# Antibody Recognition of a Leptospira HNH Domain Protein

The target is an HNH endonuclease 5 domain-containing protein from Leptospira: MKEENDYKPKAHEIYELFNKQDYRCFVTGNKFTKKNVDIGHIIPMSKGGKHEFENLCLFDKAFTGLKRYYTVDEIKEILKEVFTHEQK

The starting antibody Fv, numbered sequentially along each chain, is: VH: EVQLVESGGGLVQPGGSLRLSCAASGFTFSSSKMHWVRQAPGKGLEWVASIYPSDGTAYYADSVKGRFTISADTSKNTAYLQMNSLRAEDTAVYYCARSPLGTEKRYALVYWGQGTLVTVSS VL: DIQMTQSPSSLSASVGDRVTITCRASQSIYSDLAWYQQKPGKAPKLLIYSASRLQSGVPSRFSGSRSGTDFTLTISSLQPEDFATYYCQQNLLRPWTFGEGTKVEIK

Predicted complex (target, then binder):
Amino acid sequence: MKEENDYKPKAHEIYELFNKQDYRCFVTGNKFTKKNVDIGHIIPMSKGGKHEFENLCLFDKAFTGLKRYYTVDEIKEILKEVFTHEQK
Amino acid sequence: EVQLVESGGGLVQPGGSLRLSCAASGFTFSSSKMHWVRQAPGKGLEWVASIYPSDGTAYYADSVKGRFTISADTSKNTAYLQMNSLRAEDTAVYYCARSPLGTEKRYALVYWGQGTLVTVSS
Amino acid sequence: DIQMTQSPSSLSASVGDRVTITCRASQSIYSDLAWYQQKPGKAPKLLIYSASRLQSGVPSRFSGSRSGTDFTLTISSLQPEDFATYYCQQNLLRPWTFGEGTKVEIK
């Protein structure tokens, strides 16, 4: 795979990512309103994702730890367990 | 399963108005990006408008800006296209489409309705 | 705006033929390109996203590739249900734009 390639997003690629996402967090869908933006992979490399522009996403830094290892769908499932526990 | 059903098409004179509806089911409507794409008879596809139902943020093609308004009602799982000041060149089949957010397919038009015909003619 | 030039506009082919359809972007769009199939009287259906990724439920005889700003949809062995019009679409920048379409007809 190419997890160790030399690809580094250039400034114009970061601007294009913001535009592609309509300036919204990839995890929550909410508009970015703060400077708390991080970059990561739509499909984490630990799950077979490639390090390439098409697999990059921007999200709220609150999710950095989770997004390193999980897709958004997996994060949703983890959060459902939090709500279920709360109601017990 | 995801379903999108358009309605509201018909025959209208130039300068007239129509409102199209796209009834949606089988997915979380508020976590999607919804679109209208049109196809003039015998012609290709043209993107018209998009909306985030969660907060109503909308985008338009230049050819319809100022005349068309896309909207969404999350309580009814329905997107709308209000078309005003209609012209002959607006004659087309209008399709509703969905992009699921938070996936690698976010930028594609993954699900499509069957379309509703709008004819603008004297 | 990003122009998508699709070729050929039409082609005739027999069942079992290998069919290739090309789409060229007027500027770099990375791999932000989708392919759609449309049969007469029906809505378009997504075939390929991100230039080369196959949508769920689409037969493996369909494939997509990219070389710079040139994109190719290939049908390795044409089937009767594949006679349709095919469109490419760039989804990097608004306005999202489509190719003019390629009609695949039975010979």
């Amino acid at each position: 795979m190419k997890e160790e390639n030399d690809y580094k997003p250039k400034a114009h690629e970061i601007y294009e990512l913001f535009n592609k996402q309509d300036y919204r967090c990839f995890v929550t869908g909410n508009k970015f309103t703060k400077k708390n933006v991080d970059i990561g992979h739509i499909i984490p490399m630990s799950k077979g994702g490639k390090h390439e522009f098409e697999n990059l996403c921007l999200f709220d830094k609150a999710f950095t730890g989770l997004k390193r290892y999980y897709t958004v769908d997996e994060i949703k499932e983890i959060l459902k367990e939090v709500f279920t526990h709360e109601q017990k | 399963e995801v379903q999108l059903v358009e309605s509201g098409g018909g025959l209208v004179q130039p300068g007239g108005s129509l409102r199209l509806s796209c009834a949606a089911s089988g997915f979380t409507f508020s976590s999607s990006k919804m679109h209208w794409v049109r196809q003039a008879p015998g012609k290709g596809l043209e993107w018209v408008a998009s909306i985030y139902p969660s907060d109503g943020t909308a985008y338009y093609a230049d050819s319809v800006k100022g005349r068309f308004t896309i909207s969404a009602d999350t309580s009814k799982n329905t997107a709308y296209l209000q078309m005003n000041s209609l012209r002959a060149e607006d004659t087309a089949v209008y399709y509703c489409a969905r992009s699921p957010l938070g996936t690698e397919k976010r930028y594609a038009l993954v699900y499509w309705g069957q379309g509703t015909l709008v004819t603008v003619s004297s | 705006d990003i122009q998508m030039t699709q070729s050929p506009s039409s082609l005739s082919a027999s069942v079992g033929d290998r069919v290739t359809i090309t789409c060229r972007a007027s500027q770099s769009i990375y791999s932000d390109l989708a392919w759609y199939q449309q049969k007469p009287g029906k809505a378009p259906k997504l075939l390929i996203y991100s230039a080369s990724r196959l949508q769920s439920g689409v037969p493996s005889r369909f494939s997509g590739s990219r070389s710079g700003t040139d994109f190719t949809l290939t049908i390795s062995s044409l089937q009767p249900e594949d006679f349709a019009t095919y469109y490419c679409q760039q989804n990097l920048l608004r306005p999202w734009t489509f190719g003019e379409g390629t009609k695949v007809e039975i010979k």

All structures, and all gains, losses and neutral effects described here, are computational estimates rather than measurements.

## The contacts around target Asp22 and Lys20

The first variant combines heavy-chain D55H, Y59G and R106S. Asp55 forms a salt bridge with target Arg24, Tyr59 rests against target Asp22, and Arg106 lies along target Gln21 and Phe26, hydrogen bonding to the Gln21 backbone. In this model, the substitutions appear to leave the binder far worse at binding the target. No reliable complex emerges. Removing a negative charge and two large side chains probably strips away too much support, although their effects cannot be separated.

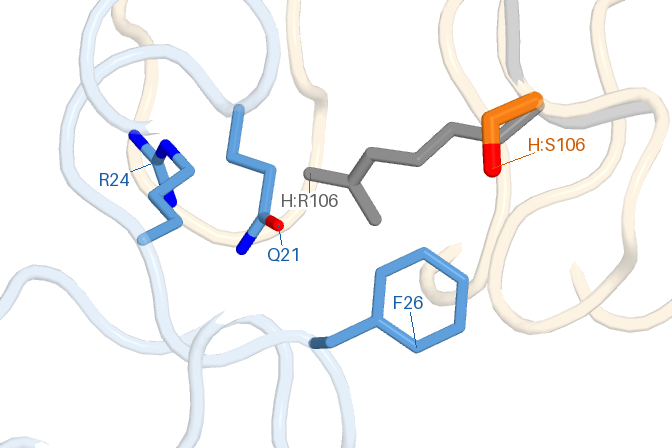
Heavy-chain R106S, laid onto the earlier pose near target Gln21, Arg24 and Phe26, with the old side chain gray, the new one orange and target residues blue. In every panel, a dashed line is a polar contact in that particular model; the text goes by what most predictions agree on, which may be fewer bonds.

The next variant joins heavy-chain Y52R to light-chain Y30R and S31R. Tyr52 hydrogen bonds to target Asp22 and lies against both it and Arg24. Tyr30 touches target Glu13, Glu16 and Phe53, hydrogen bonding to Glu16, while Ser31 hydrogen bonds to target Glu54. With these arginines, the predicted association deteriorates sharply, and the binder has no dependable placement. Although acidic partners are nearby, long, flexible cations may be poor replacements for closely fitted rings and hydroxyls.

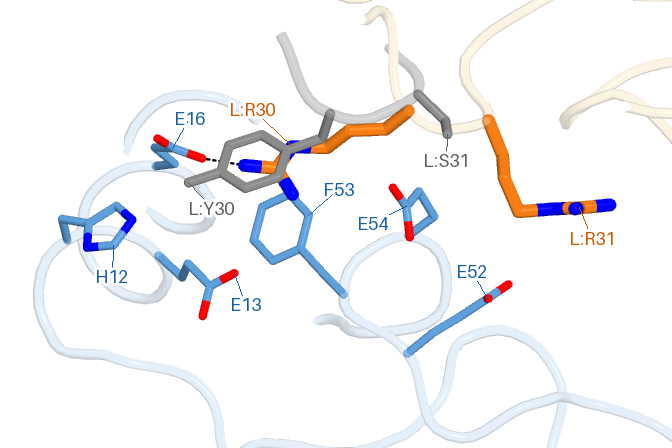
Light-chain Y30R and S31R near target Glu13, Glu16, Phe53 and Glu54.

Heavy-chain T57S is then combined with light-chain D32Y and R53N. Thr57 hydrogen bonds to target Arg24 and Lys31, Asp32 pairs with target Lys20, and Arg53 has no consistent partner. Modeling suggests that the binder loses affinity. Ser57 keeps the threonine's bonds and Asn53 remains unengaged, while Tyr32 trades the salt bridge for contact with target Lys20, Phe53 and Glu54. Heavy-chain Arg106 also loses its backbone bond. A bulky ring may suit the lysine less well than a compact polar group, but that change is not isolated.

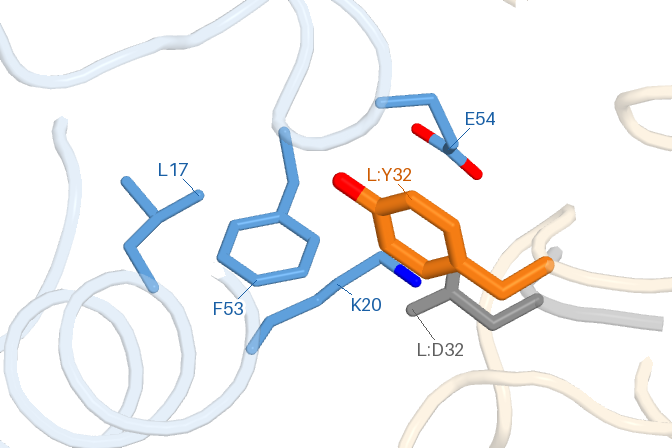
Light-chain D32Y among target Leu17, Lys20, Phe53 and Glu54.

Another variant carries heavy-chain D55N and G102F with light-chain R94S. Asp55 and Arg94 form salt bridges with target Arg24 and Asp22, respectively, and Gly102 grazes target Phe26 and Val72. Under these substitutions, predicted binding is much worse, and the geometry of the complex is uncertain. Neutralizing both charges, or forcing a ring into the space of a glycine, could each be responsible.

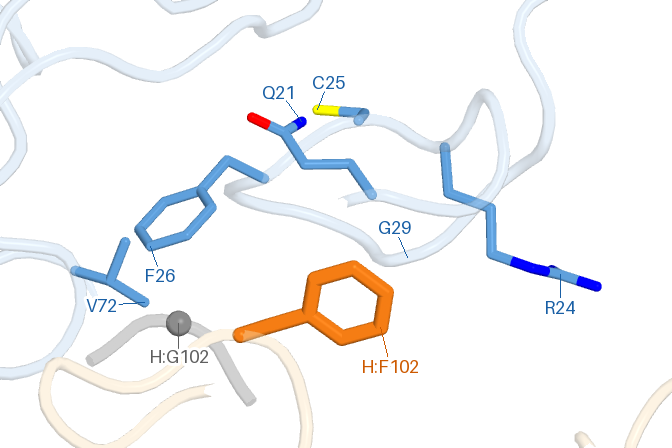
Heavy-chain G102F near target Arg24, Phe26, Gly29 and Val72.

## The aromatic residues and their neighbors

Light-chain Y30F removes only the hydroxyl from the tyrosine that hydrogen bonds to target Glu16. If tested, it is expected to come out behind the current lead, still the starting design. Phe30 touches target Phe53 and Glu54 but no longer Glu13 or Glu16, and heavy-chain Arg106 loses its bond to target Gln21. The hydroxyl seems to hold the ring against the target helix in this design.

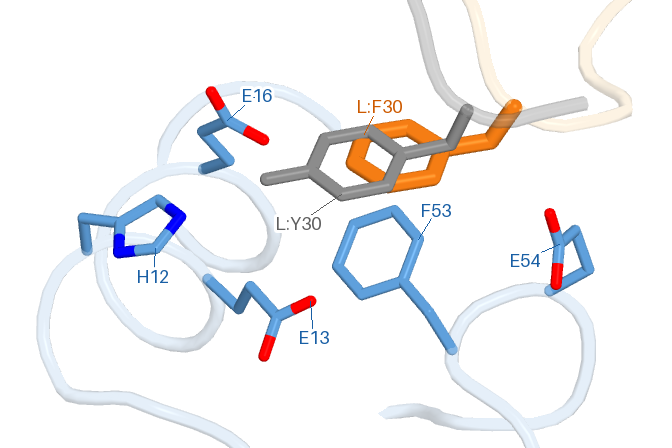
Light-chain Y30F beside target Glu13, Glu16, Phe53 and Glu54.

Heavy-chain Y52N is next paired with light-chain R53K and L92F. Tyr52 spans target Asp22 and Arg24, Arg53 lacks a regular contact, and Leu92 leans on target Lys20. For this variant, the computed strength of binding shrinks greatly. No trustworthy structure results, so the cause is unclear, though losing the tyrosine is a plausible one.

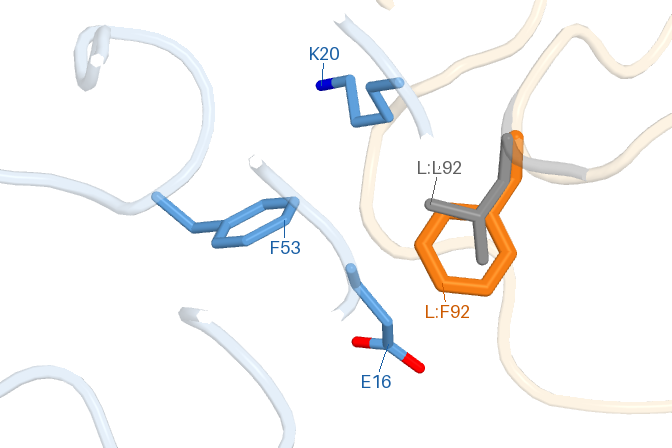
Light-chain L92F, laid onto the earlier pose near target Glu16, Lys20 and Phe53.

Heavy-chain Y52L with light-chain D32T and L92N replaces the same tyrosine, together with the aspartate and leucine that meet target Lys20. In this model, the binder appears far worse at binding the target and finds no well-defined position. Leucine cannot hydrogen bond to target Asp22, and the lysine loses both a countercharge and a nonpolar neighbor, so both sites may suffer.

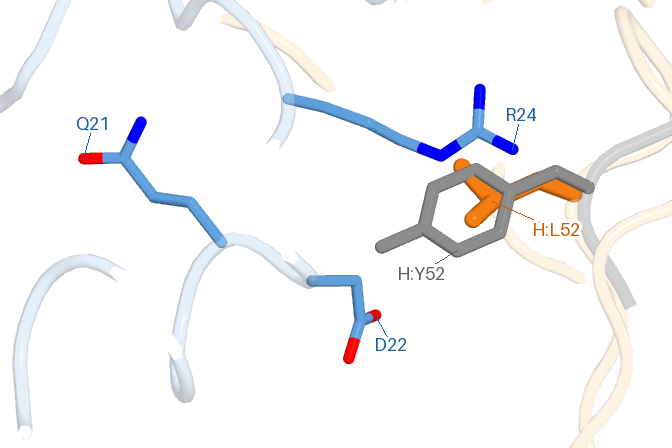
Heavy-chain Y52L, laid onto the earlier pose beside target Gln21, Asp22 and Arg24.

Heavy-chain S54G and D55T are combined with light-chain Y30L. Ser54 only brushes target Arg24, Asp55 pairs with it, and Tyr30 bonds to target Glu16. With these substitutions, the modeled association seems to deteriorate severely, leaving the binding mode unresolved. Every variant so far that replaces Asp55 fares this way, which suggests that its charge matters, but each carries other changes.

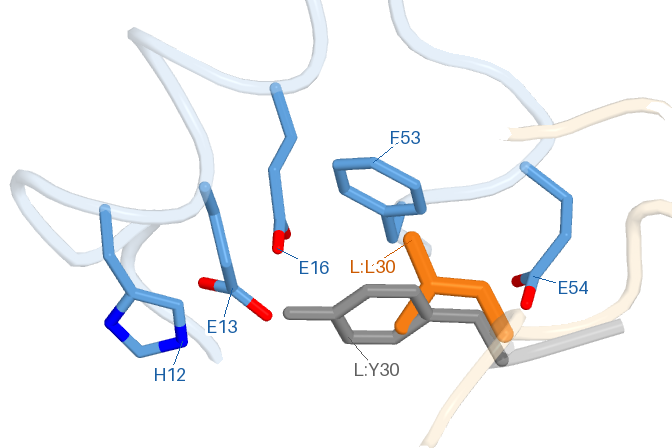
Light-chain Y30L, laid onto the earlier pose near target Glu13, Glu16 and Phe53.

Light-chain Y30S keeps a hydroxyl but removes the ring that touches target Glu13, Glu16 and Phe53. Modeling suggests a loss of affinity. Ser30 hydrogen bonds to target Glu54 instead, and heavy-chain Arg106 again releases the target Gln21 backbone. Serine is presumably too short to cover the tyrosine's site.

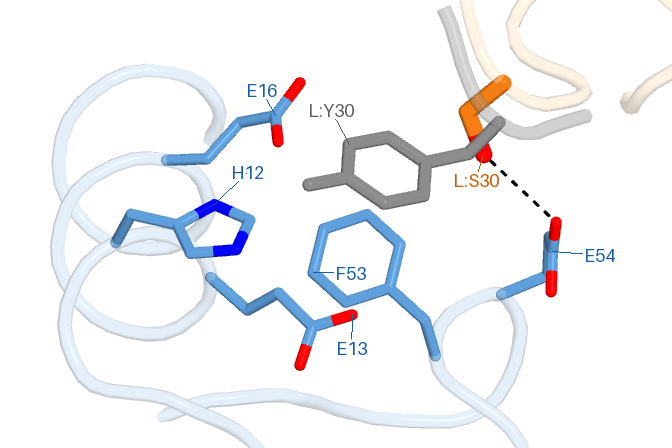
Light-chain Y30S near target Glu16, Phe53 and Glu54.

Heavy-chain Y107K replaces a ring in CDR-H3 that lies against target Lys20. Under this substitution, predicted binding is worse. Lys107 scarcely reaches the target lysine, heavy-chain Arg106 loses its backbone bond, and light-chain Tyr30 loses its contact with target Glu13 and its bond to Glu16. A flat ring can cradle the hydrocarbon portion of a lysine, whereas a second lysine probably offers less surface and some repulsion.

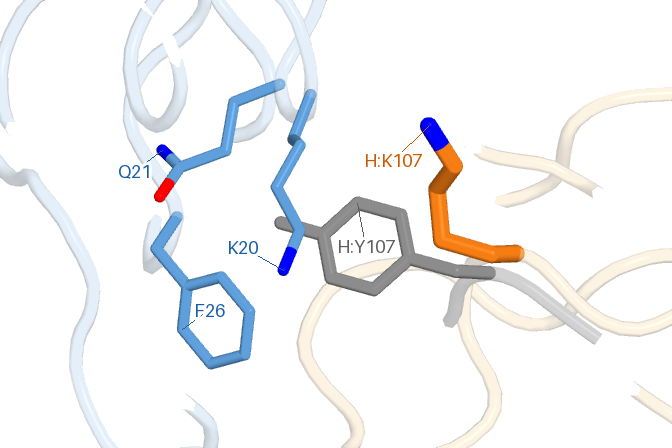
Heavy-chain Y107K beside target Lys20, Gln21 and Phe26.

Heavy-chain Y52N now appears alone, exchanging the ring over target Asp22 and Arg24 for a small amide. If tested, it is expected to fall far behind the current lead. The complex can no longer be modeled with confidence, so this substitution is enough to account for the earlier loss in the variant containing it. Tyrosine probably supplies a combination of reach, flat surface and hydrogen bonding that asparagine, leucine and arginine lack.

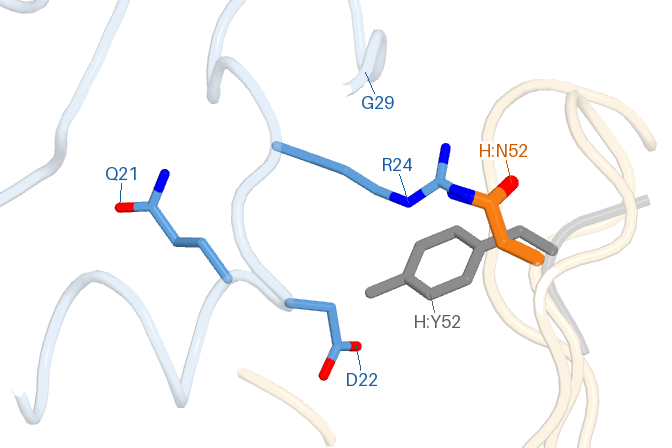
Heavy-chain Y52N, laid onto the earlier pose near target Gln21, Asp22 and Arg24.

Light-chain Y30G removes the whole side chain facing target Glu13, Glu16 and Phe53. For this variant, the predicted strength of binding shrinks. Gly30 makes only glancing contact with target Glu54, while light-chain Ser31 and heavy-chain Arg106 each lose a hydrogen bond. With the phenylalanine and serine results, this implies that both ring and hydroxyl contribute in the starting design.

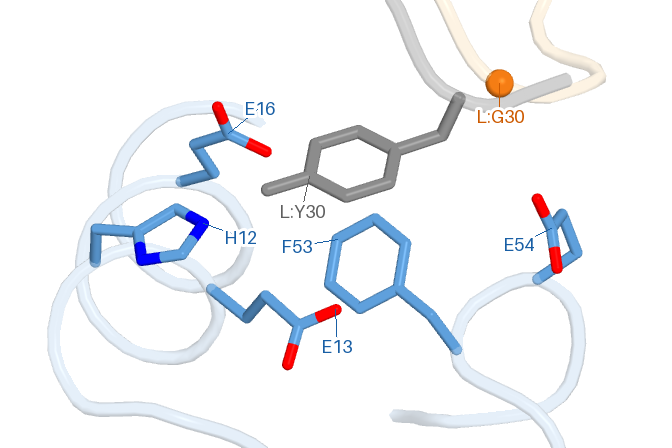
Light-chain Y30G near target Glu13, Glu16, Phe53 and Glu54.

## The surfaces at target Phe26 and Phe53

Heavy-chain S31D and R106Q are introduced with light-chain D32Q. Heavy-chain Ser31 has no lasting contact, Arg106 engages target Gln21 and Phe26, and Asp32 pairs with target Lys20. In this model, the binder appears better at binding the target, and all three substitutions pass into the current lead. Asp31 forms a salt bridge with target Lys76, Gln106 rests on Phe26, and Gln32 stays against Lys20 without the charge. The new ion pair may contribute, but credit cannot be assigned. Neither the Arg106 backbone bond nor the Asp32 salt bridge appears indispensable.

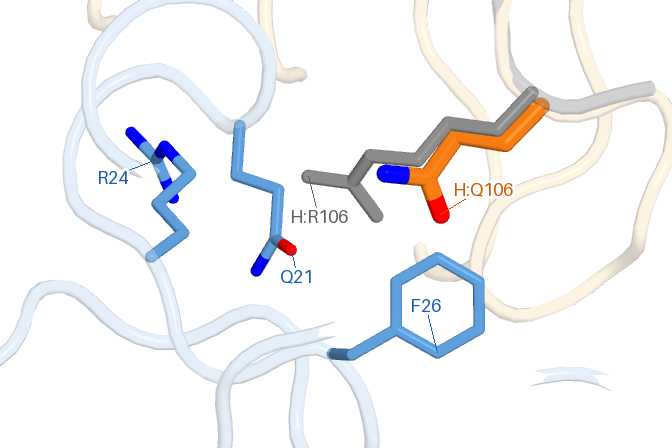
Heavy-chain R106Q beside target Gln21, Arg24 and Phe26.

Light-chain Y30S returns in this background, where Tyr30 still touches target Glu13, Glu16 and Phe53. With it, the predicted association again deteriorates. Ser30 retains only the Phe53 contact. Light-chain Ser31 regains a hydrogen bond to target Glu54 and light-chain Leu92 reaches target Glu16, but these gains seem insufficient to replace the tyrosine.

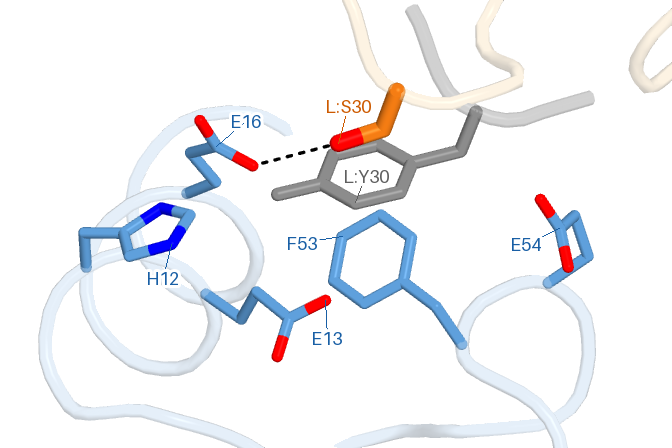
Light-chain Y30S near target Glu13, Glu16 and Phe53.

Light-chain L92W enlarges a CDR-L3 residue that, in the current lead, touches target Phe53. Modeling suggests that the binder gains affinity, and the substitution is kept. The broad indole spans target Lys20 and Phe53, probably filling this site more completely than leucine. Contacts also change farther away: heavy-chain Leu101 meets target Gly29, the Gly102 backbone bonds to target Lys76, and heavy-chain Glu104 bonds to target Thr71. The gain comes despite losing the heavy-chain Asp31 salt bridge and the light-chain Tyr30 bond to target Glu16.

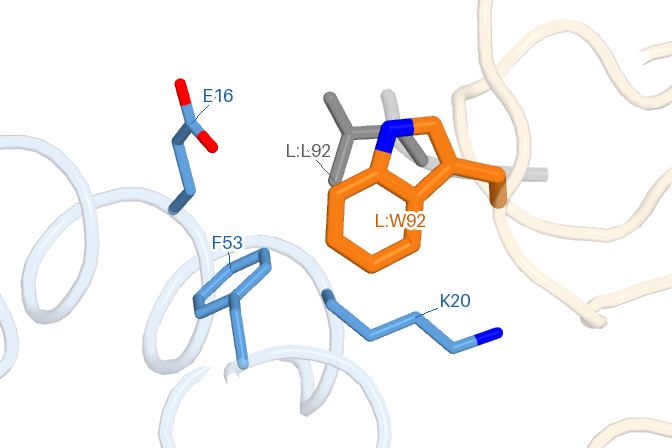
Light-chain L92W among target Glu16, Lys20 and Phe53.

## CDR-H3 and the helix at target Val72

Heavy-chain E104N and Y107E are combined with light-chain Y30P. Glu104 bonds to target Thr71 and lies along Val72 and Asp73, its backbone bonding to Asp73 despite their like charges. Tyr107 now covers target Lys20, Gln21 and Phe26, and Tyr30 touches target Phe53 and Glu54. Under these substitutions, predicted binding is far worse. Asn104 only skims target Ile42 and Ile43, Glu107 hardly meets Lys20, and Pro30 keeps just Phe53. Heavy-chain Leu101, Gly102 and Gln106 also lose interactions, suggesting that CDR-H3 is unseated, even though the heavy-chain Asp31 salt bridge returns.

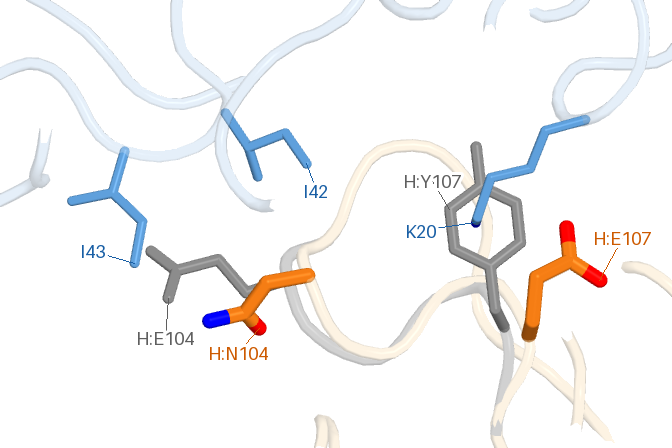
Heavy-chain E104N and Y107E near target Lys20, Ile42 and Ile43, with the old binder laid onto the new pose.

Heavy-chain E104R, Q106R and Y107T alter the same loop, where Glu104 meets target Thr71 through Asp73, Gln106 bonds to the target Phe26 backbone, and Tyr107 covers target Lys20, Gln21 and Phe26. If tested, the variant is expected to finish far behind the current lead. The binder shifts, and Arg104 meets target Ile42 and Asn55 rather than pairing with Asp73. Arg106 bonds to the target Lys20 backbone, Thr107 makes little contact, and heavy-chain Leu101 and Gly102 disengage. The loop's fit seems to matter more than simple charge matching.

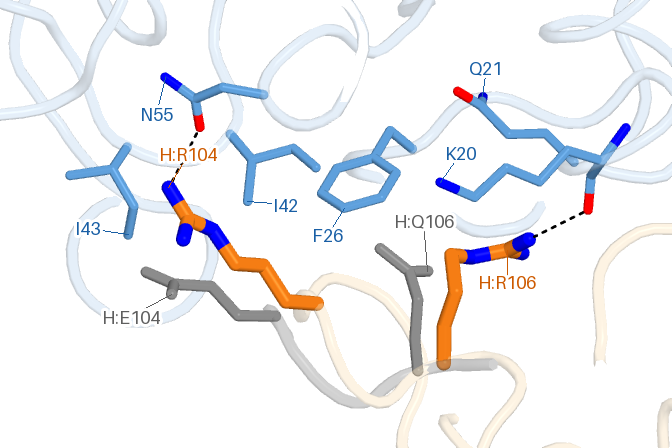
Heavy-chain E104R and Q106R near target Lys20, Phe26, Ile42 and Asn55, with the old binder laid onto the new pose.

Heavy-chain K105E is joined by light-chain Y30S and Q32D. Lys105 has no stable partner, Tyr30 lies against target Phe53 and Glu54, and Gln32 hydrogen bonds to target Lys20. For this variant, the predicted strength of binding grows, and all three substitutions are retained. Asp32 restores the salt bridge to Lys20, and heavy-chain Glu104 exchanges its Thr71 bond for bonds to the target backbone at Val72 and Asp73. Ser30 makes only faint contact, perhaps tolerable because Tyr30 had already left Glu16 and light-chain Trp92 now covers it. Glu105 sits near the like charge of Asp73, so its contacts do not explain the gain.

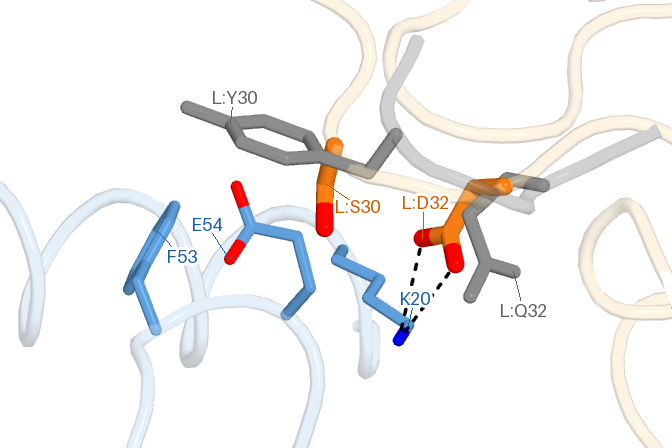
Light-chain Y30S and Q32D beside target Lys20, Phe53 and Glu54.

## The interface as a whole

This last variant is the best overall and is predicted to bind far better than the starting design: VH: EVQLVESGGGLVQPGGSLRLSCAASGFTFSDSKMHWVRQAPGKGLEWVASIYPSDGTAYYADSVKGRFTISADTSKNTAYLQMNSLRAEDTAVYYCARSPLGTEEQYALVYWGQGTLVTVSS VL: DIQMTQSPSSLSASVGDRVTITCRASQSISSDLAWYQQKPGKAPKLLIYSASRLQSGVPSRFSGSRSGTDFTLTISSLQPEDFATYYCQQNWLRPWTFGEGTKVEIK

It carries heavy-chain S31D, K105E and R106Q and light-chain Y30S and L92W, with light-chain position 32 back at aspartate. Its interface is modeled with confidence.

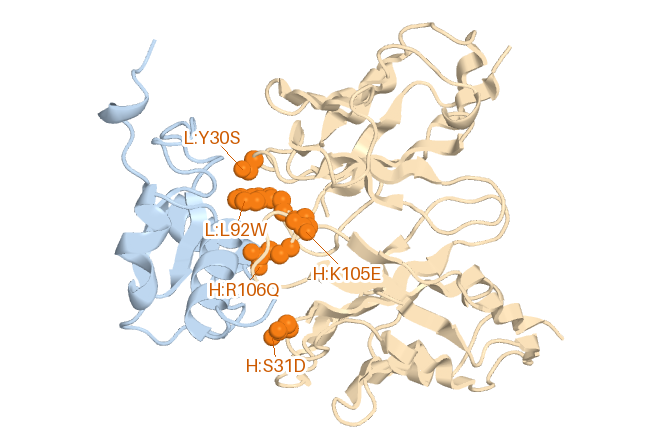
The final complex, with the target pale blue, the binder pale orange and side chains that differ from the start as orange spheres.

At target Asp22 and Arg24, the predictions favor a tyrosine at heavy-chain position 52, surrounded by complementary groups. Heavy-chain Lys33 and light-chain Arg94 pair with Asp22 and heavy-chain Tyr59 rests against it, while heavy-chain Asp55 and the hydroxyl of Thr57 meet target Arg24 and Lys31. Only the need for Tyr52 is shown in isolation.

At target Lys20 and Phe53, they favor broad aromatic surfaces, namely light-chain Trp92 and heavy-chain Tyr107, with aspartate or glutamine at light-chain position 32. Light-chain position 30 prefers tyrosine while it can reach target Glu16, and accepts serine only in the final combination. Along target Phe26 and Thr71 through Lys76, the favored CDR-H3 has Gly102, Glu104 and Gln106, which make hydrogen bonds involving the backbone.

The predictions argue against replacing heavy-chain Tyr52 or Tyr107, removing the charges that face target Asp22 and Arg24, or adding arginines merely because acidic target residues lie nearby.